# Editing a minibinder against At1g61320/AtMIF1

The target is the At1g61320/AtMIF1 LRR domain-containing protein from Asteraceae.

Target sequence: MRVLVFDKHFSRKFAINGALVRNGFIRIINQVLCLHKGPILKFHLYIPNISLDIFQEIDQWMLVLSRNGVKELILNNLNRRYELPSHVFSCQELTNLELHKCFFKPPLEFDGFLNLEDLYLENVNFGAKLCGTQISLPQLKALSIQSCTNVYNFNIKATKLQSLFVIACPDAMLL

Starting binder: MKATIIEEKEGDKVVRRILRVTGEDGPMHMESEIPVKMSKKEAKKRLKEQKKRLEENTGFKVEAEYKEVEKHN

Modelled complex:
């Protein structure tokens, strides 16, 4: 079982005069994922504010995660808003998901995360009304939605919910 | 759960309206602002829709309440 953490401290190691050296940052993460053997238990990524091409690399990392049974995913995004690739919605073994500054637009065939227990969303946009289908989160115990937009489009079924925090969202109908 | 609209007034004028959801068992908290220019009838309809959606999505029984309070200088 592997725990992979690329936090803010990691990203500072690639800064020169306060500016992140993109290729060094990306190369190391690619090498860790390439050399990795076995399941990935946790993946925590701090996405620094660097040039446009970072998201294509992150998409490839999400594909690797979807093929390696990731249980905990944290995307702490300080860049422009990241549209989650379909690969994230294929991570059916997720138990913990934390997203910052993303578009959450699941594909039409997405029915839910069957094992998800903890969902934390901050500054997430749930897109337009394209998602009419109720998302099944049968194991969800804790939900936090903070400073998110279009929350009405996030229609869930979560009958085991024990903790719910929804604050600083502009829409009056929140779930 | 309890879903409450709290409407703050200065005389006859609505100056703030908040939809708040709280739980009796465990930490349940939702809060959002409702436009003050929305009619009271529309606000009550929004409250009923919120109650229905919470009950359908969580399976908990939700009690709805509409409160009017006076704002003082």
């Amino acid at each position: 079982m592997r725990v992979l953490v690329f936090d803010k401290h990691f990203s500072r190691k690639f800064a020169i005069n306060g500016a992140l050296v993109r290729n060094g940052f990306i190369r190391i993460i690619n090498q860790v994922l390439c050399l990795h053997k076995g399941p990935i238990l946790k993946f925590h990524l701090y996405i620094p504010n660097i040039s446009l091409d970072i998201f294509q690399e992150i998409d490839q990392w999400m594909l690797v995660l979807s093929r390696n049974g990731v249980k905990e995913l944290i995307l702490n995004n300080l860049n422009r808003r990241y549209e989650l690739p379909s690969h994230v919605f294929s991570c059916q073994e997720l138990t913990n998901l934390e997203l910052h500054k993303c578009f959450f637009k699941p594909p039409l065939e997405f029915d839910g995360f069957l094992n998800l227990e903890d969902l934390y969303l901050e500054n997430v946009n749930f897109g337009a009304k394209l998602c009419g289908t109720q998302i099944s989160l049968p194991q969800l115990k804790a939900l936090s939605i903070q400073s998110c937009t279009n929350v009405y489009n996030f229609n869930i079924k979560a009958t085991k919910l024990q903790s719910l925090f929804v604050i600083a969202c502009p829409d009056a109908m929140l779930l | 759960m309890k879903a409450t609209i709290i409407e703050e007034k200065e005389g006859d004028k609505v100056v703030r309206r908040i939809l708040r959801v709280t739980g009796e068992d465990g930490p349940m908290h939702m809060e959002s602002e409702i436009p003050v220019k929305m009619s009271k009838k529309e606000a009550k309809k929004r409250l009923k829709e919120q109650k229905k959606r919470l009950e359908e999505n969580t399976g908990f029984k939700v009690e709805a309440e509409y409160k009017e309070v006076e704002k003082h200088n």

Every structure here is computed, and every effect reflects a prediction of interface quality rather than a measurement.

## Design 1: I34→Q

The binder's loop residue I34 only grazes target A172. What does a polar glutamine do there?

Result: The edit is predicted to be helpful and is carried forward. Q34 lightly touches target A172 and M173, and binder S32 gains a hydrogen bond to the M173 backbone. The benefit may come from the neighbours settling differently.

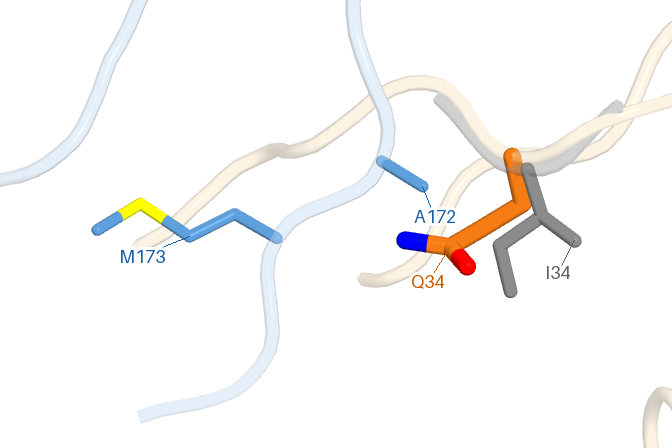
I34→Q beside target A172 and M173, with the old side chain gray, the new one orange and target residues blue. Here and below, any dashes link polar atoms that lie close in one sampled model; a bond that most other predictions lack is treated as absent in the text.

## Design 2: R53→L

In the binder's helix, R53 packs against target L174 and L175 and hydrogen-bonds to the L174 backbone. How does leucine compare?

Result: Predicted binding is reduced. L53 retains only the L175 contact, and binder S32 loses its bond to target M173. The exposed backbone here probably favors a long hydrogen-bond donor.

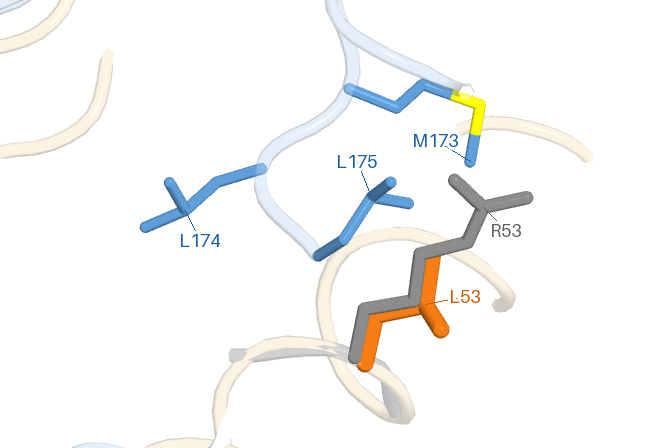
R53→L with target M173, L174 and L175.

## Design 3: Q50→P

Q50, in the same binder helix, rests on target L174 and hydrogen-bonds to the L175 backbone. What happens with proline?

Result: The design falls far behind in the prediction, with no reliable placement on the target. Proline cannot donate that bond and probably distorts the helix.

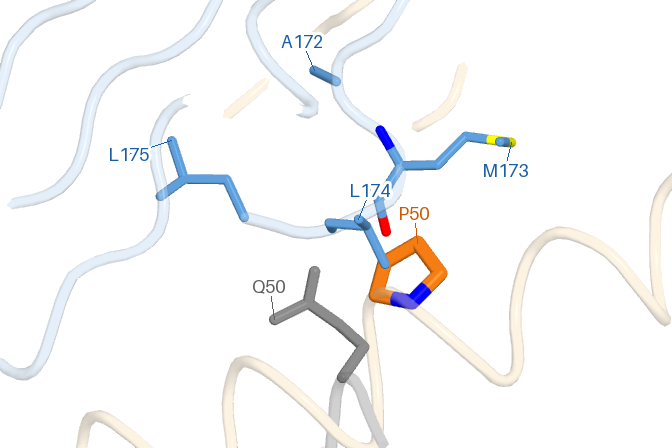
Q50→P near target residues A172 to L175.

## Design 4: S32→T, E49→D, Q50→A

Binder S32, on the third strand, bonds to the backbone of target M173. Helix residues E49 and Q50 touch target L174, and Q50 also bonds to L175. What if all three change?

Result: The modelled interface deteriorates sharply, leaving the pose uncertain. The shorter helix side chains may no longer reach the target, but no single edit can be blamed.

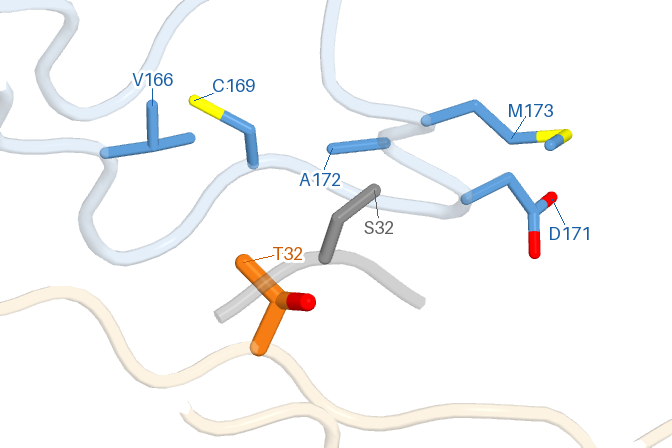
S32→T with target V166, C169, D171, A172 and M173.

## Design 5: L54→Y

The binder's helix residue L54 makes only faint contact with target L164 and L175. How does a larger, aromatic side chain fare?

Result: It is predicted to be very harmful, and no dependable complex emerges. Leucine's shape may matter for seating the helix, which its sparse target contacts would not reveal.

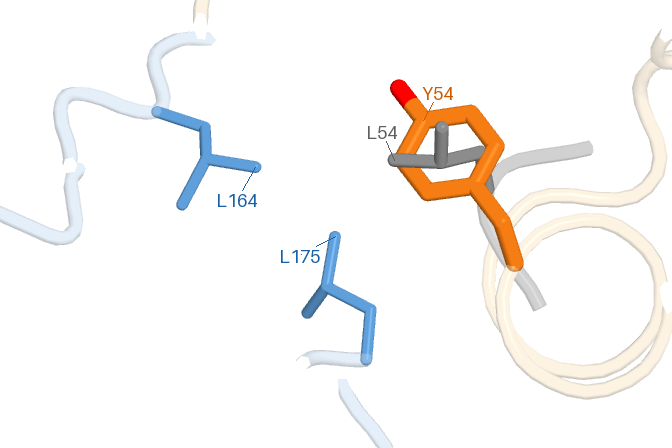
L54→Y with target L164 and L175.

## Design 6: M30→Q, L54→Y, E56→Q

Binder strand residue M30 lies against target L164, V166 and M173. In the helix, L54 brushes target L164 and L175, and E56 brushes T159. What do these edits do together?

Result: Predicted binding is greatly reduced, and the binder cannot be placed with confidence. A polar Q30 plausibly suits its hydrophobic surroundings poorly, but L54→Y alone already causes such a loss.

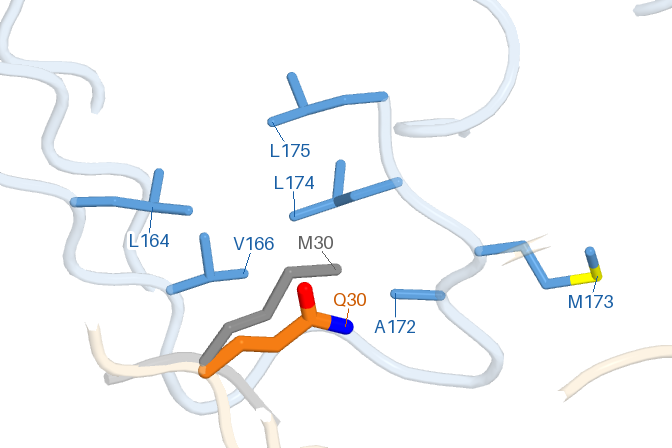
M30→Q among target L164, V166 and A172 to L175.

## Design 7: N57→D

N57, at the end of the binder's helix, packs on target A158, hydrogen-bonds to its backbone and makes a backbone-to-backbone bond with L161. What does the similarly shaped aspartate do?

Result: The modelled interface deteriorates badly, with no trustworthy pose. Aspartate replaces a hydrogen-bond donor with a negative charge, which would be poorly matched to backbone carbonyls.

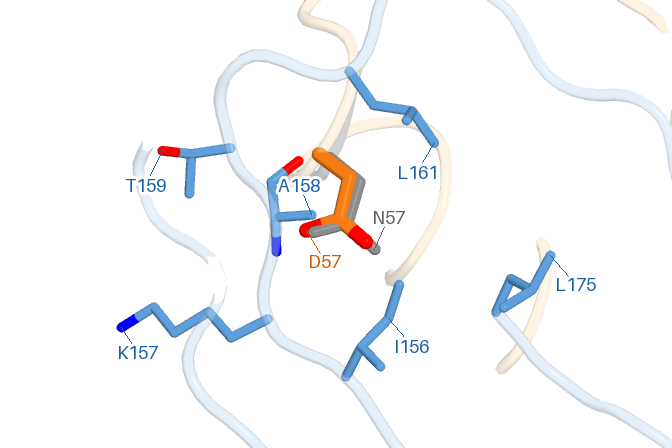
N57→D near target I156, K157, A158, T159 and L161.

## Design 8: M28→L

On the binder's third strand, M28 lies across target Q162, S163 and L164. What follows from swapping one hydrophobic residue for another?

Result: This design comes out far behind in the prediction, its docking unresolved. Methionine's flexible, unbranched chain may fit against the target strand in a way that branched leucine cannot.

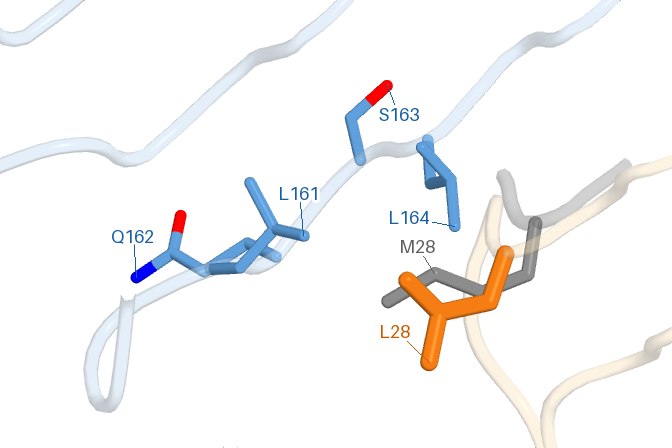
M28→L with target L161, Q162, S163 and L164.

## Design 9: Q34→S

Binder Q34 skims target A172 and M173. How does a smaller polar residue fare in this loop?

Result: The edit is predicted to be harmful. S34 packs on target M173, and binder S32 moves its hydrogen bond from M173 to A172. Binder Q50 and R53 lose their bonds to the backbones of target L175 and L174, which may explain the cost.

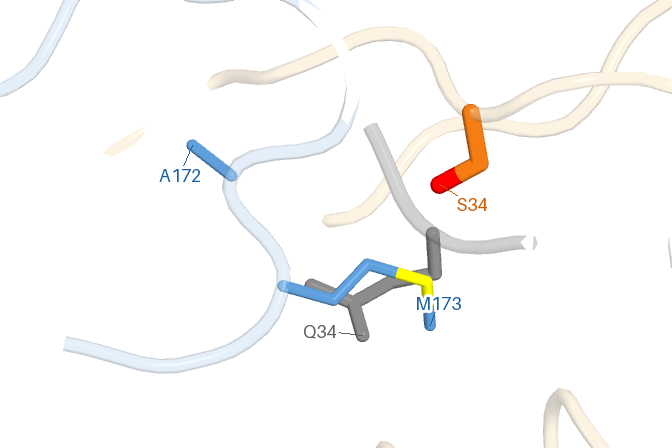
Q34→S beside target A172 and M173.

## Design 10: Q50→F, L54→H, T58→N

Binder Q50 contacts target L174 and L175, L54 lightly touches L164 and L175, and loop residue T58 leans on L161. What comes of two rings and an amide in their place?

Result: Predicted binding is much reduced, and no convincing pose is found. Losing L54 is a plausible cause, given design 5, though the edits cannot be separated.

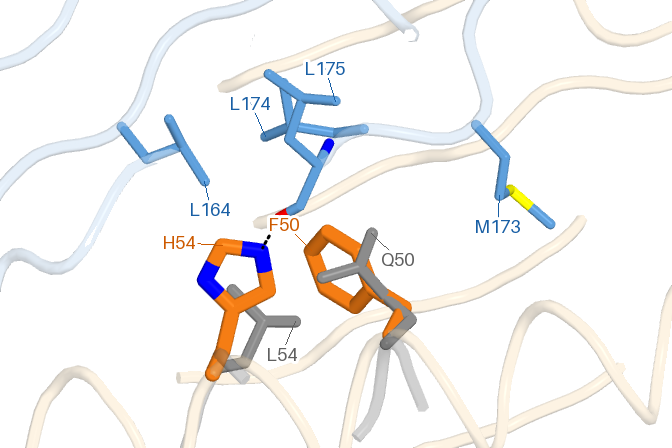
Q50→F and L54→H with target L164, M173, L174 and L175.

## Design 11: L54→V

Binder L54 just reaches target L164 and L175. What does a smaller hydrophobic residue do?

Result: The modelled interface deteriorates severely, and the placement is unreliable. Since both larger and smaller replacements fare badly, the position seems to need leucine's particular fit. Valine is also less comfortable in a helix.

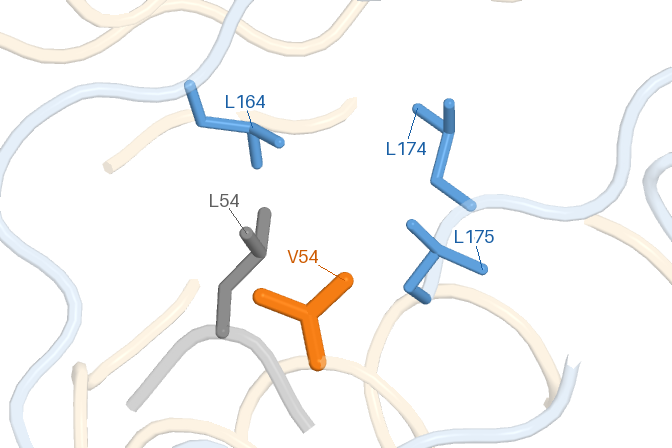
L54→V with target L164, L174 and L175.

## Design 12: E33→M, Q50→M, E56→R

Binder strand residue E33 pairs its backbone with target A172, Q50 contacts L174 and L175, and E56 grazes T159. How do two methionines and an arginine compare?

Result: Together they are predicted to be very harmful, leaving no credible pose. Q50's hydrogen-bonding group and two negative charges go at once, so the cause remains open.

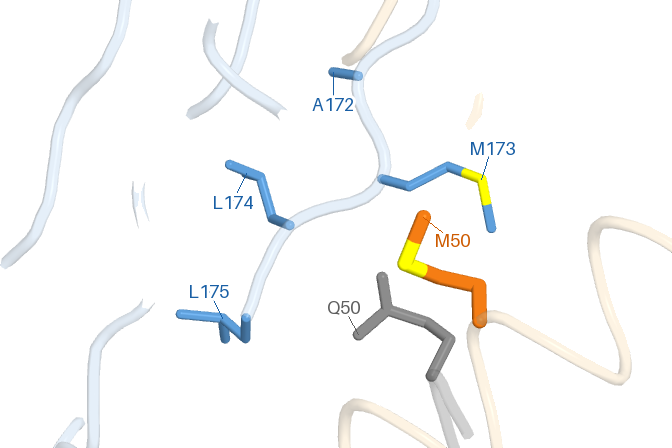
Q50→M near target residues A172 to L175.

## Design 13: P27→K

P27, in the loop leading into the binder's third strand, touches target S163 and shares a backbone hydrogen bond with L164. What happens with lysine?

Result: Predicted binding is greatly improved, and this becomes the running best. K27 keeps the backbone bond but loses the S163 contact. Binder M30 and S32 now pack on target L174, and S32 bonds to A172 instead of M173. Lysine adds no contact of its own, so removing proline's constraint may let the strand settle better.

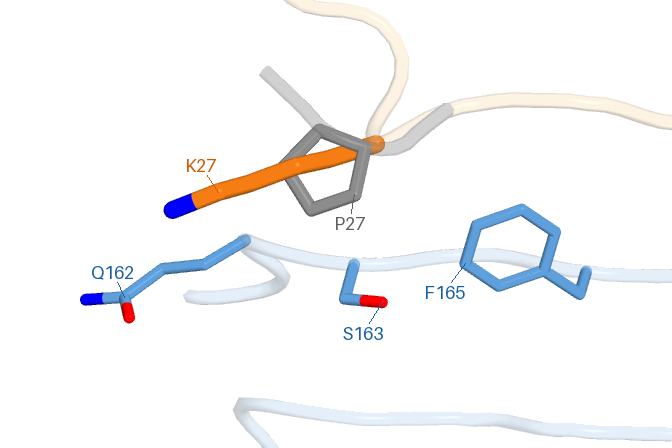
P27→K with target Q162, S163 and F165.

## Design 14: S32→N, Q50→Y, G59→P

Binder S32 bonds to the backbone of target A172 and touches L174. Q50 packs on M173 and L174 and bonds to the L174 and L175 backbones, while loop residue G59 has no consistent contact. What does changing all three do?

Result: The design comes out ahead in the prediction, and all three edits are kept. The pose shifts. N32 hydrogen-bonds to the backbones of target V166, A168 and C169, Y50 lies against M173 to L175, and P59 meets T159 to L161. Binder A3 and L19 also reach target L174, while M28 leaves Q162 and S163. Broader coverage may explain the gain, which cannot be assigned to one edit.

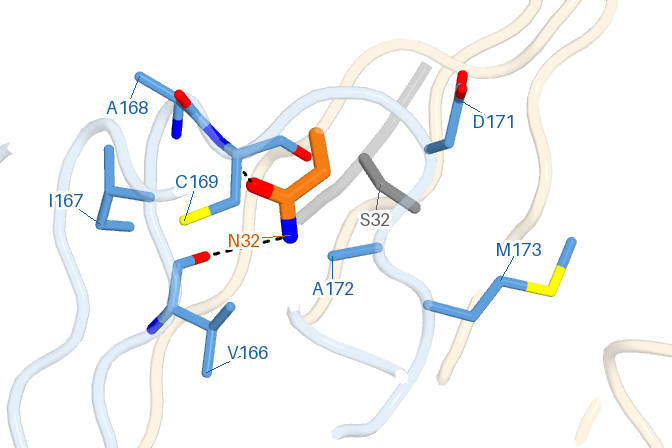
S32→N with target V166 to C169 and D171 to M173.

## Design 15: E31→Y

Binder strand residue E31 pairs its backbone with target V166 and A168. Does the side chain matter when it becomes tyrosine?

Result: The edit is predicted to be very harmful. The backbone bonds persist, but binder A3, H29 and M30 lose their packing on target L174, I167 and L164, respectively. The ring may disturb the strand's seating, though the contacts do not fully explain so large a drop.

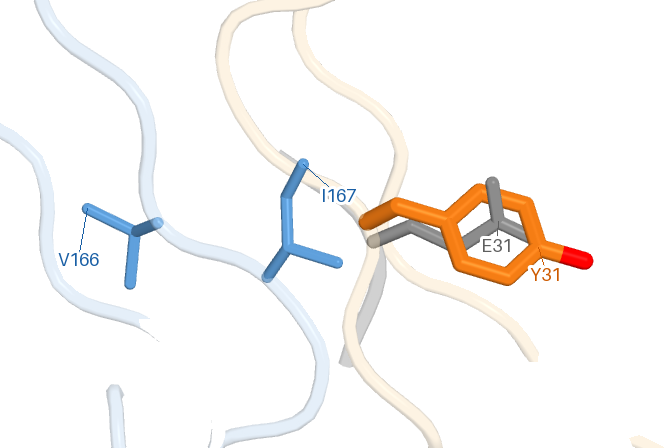
E31→Y with target V166 and I167.

## Design 16: Y50→I

Binder Y50 spans target M173, L174 and L175. What does isoleucine do in its place?

Result: Predicted binding is sharply reduced. I50 reaches only M173, binder A3 and L19 lose target L174, and M30 loses L164. Isoleucine is probably too short to hold this end of the target.

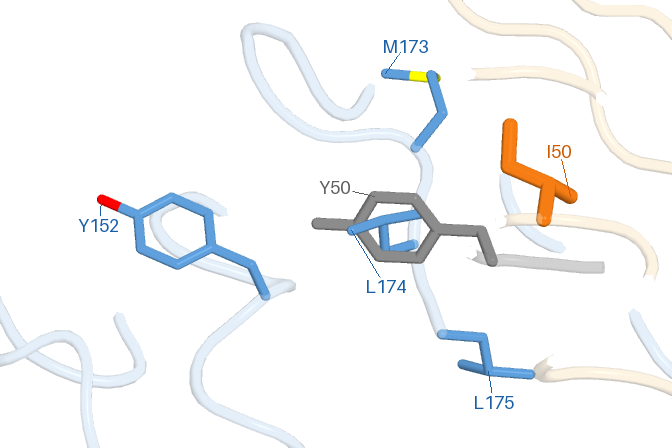
Y50→I with target Y152, M173, L174 and L175.

## Design 17: H29→P

Binder strand residue H29 forms backbone hydrogen bonds with target L164 and V166 and packs on F165 and I167. How does proline fare?

Result: The modelled interface deteriorates greatly. P29 holds no lasting contact, and binder K27 loses its bond to target L164, although some new packing appears elsewhere. Proline lacks a backbone NH and probably breaks the strand pairing.

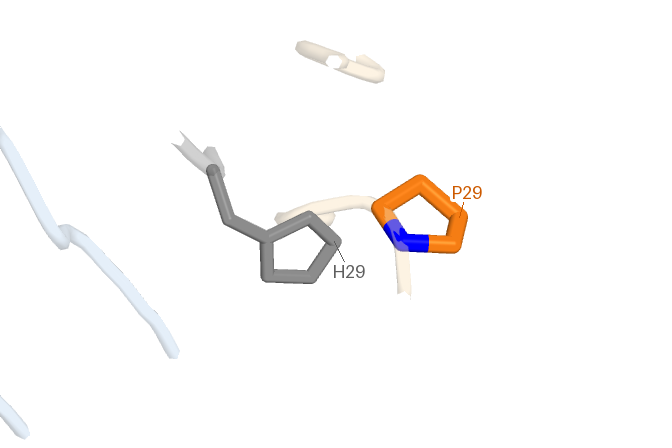
Close-up of H29→P, with no target residue near enough to be drawn.

## What the target wants from a binder

Design 14 is the overall best, carrying P27→K, S32→N, I34→Q, Q50→Y and G59→P. It comes out far ahead of the start in the prediction, with a confidently modelled interface.

Final binder: MKATIIEEKEGDKVVRRILRVTGEDGKMHMENEQPVKMSKKEAKKRLKEYKKRLEENTPFKVEAEYKEVEKHN

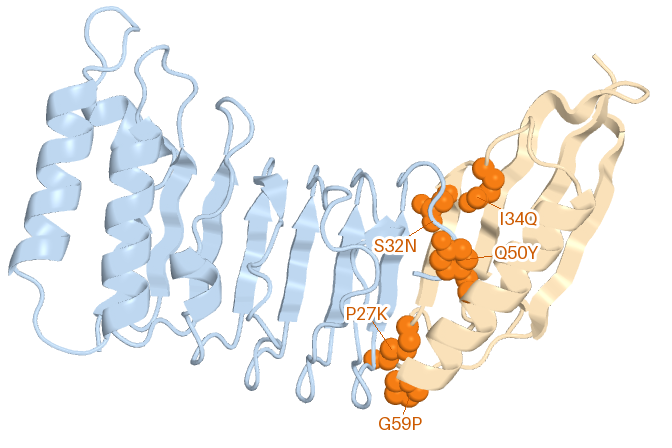
The final complex, with the target pale blue, the binder pale orange and the changed side chains as orange spheres.

The predictions favor a binder strand that pairs with the target's backbone, through K27, H29 and E31 against target L164, V166 and A168. Flexible, hydrophobic M28 and M30 pack on target L164, with M30 also covering V166 and L174.

They also favor hydrogen-bond donors facing exposed target backbone: binder R53 near L175 and a neutral N57 near the A158 loop. Glutamine is preferred to isoleucine or serine at binder position 34. Against target M173 to L175, the favored helix offers a far-reaching Y50 and retains L54. N32, Y50 and P59 are supported as a set, with only Y50 also tested by a single replacement.

The predictions argue against proline at binder positions 27, 29 and 50, leucine at 28 or 53, tyrosine at 31, isoleucine at 50, aspartate at 57, and a larger or smaller residue at 54.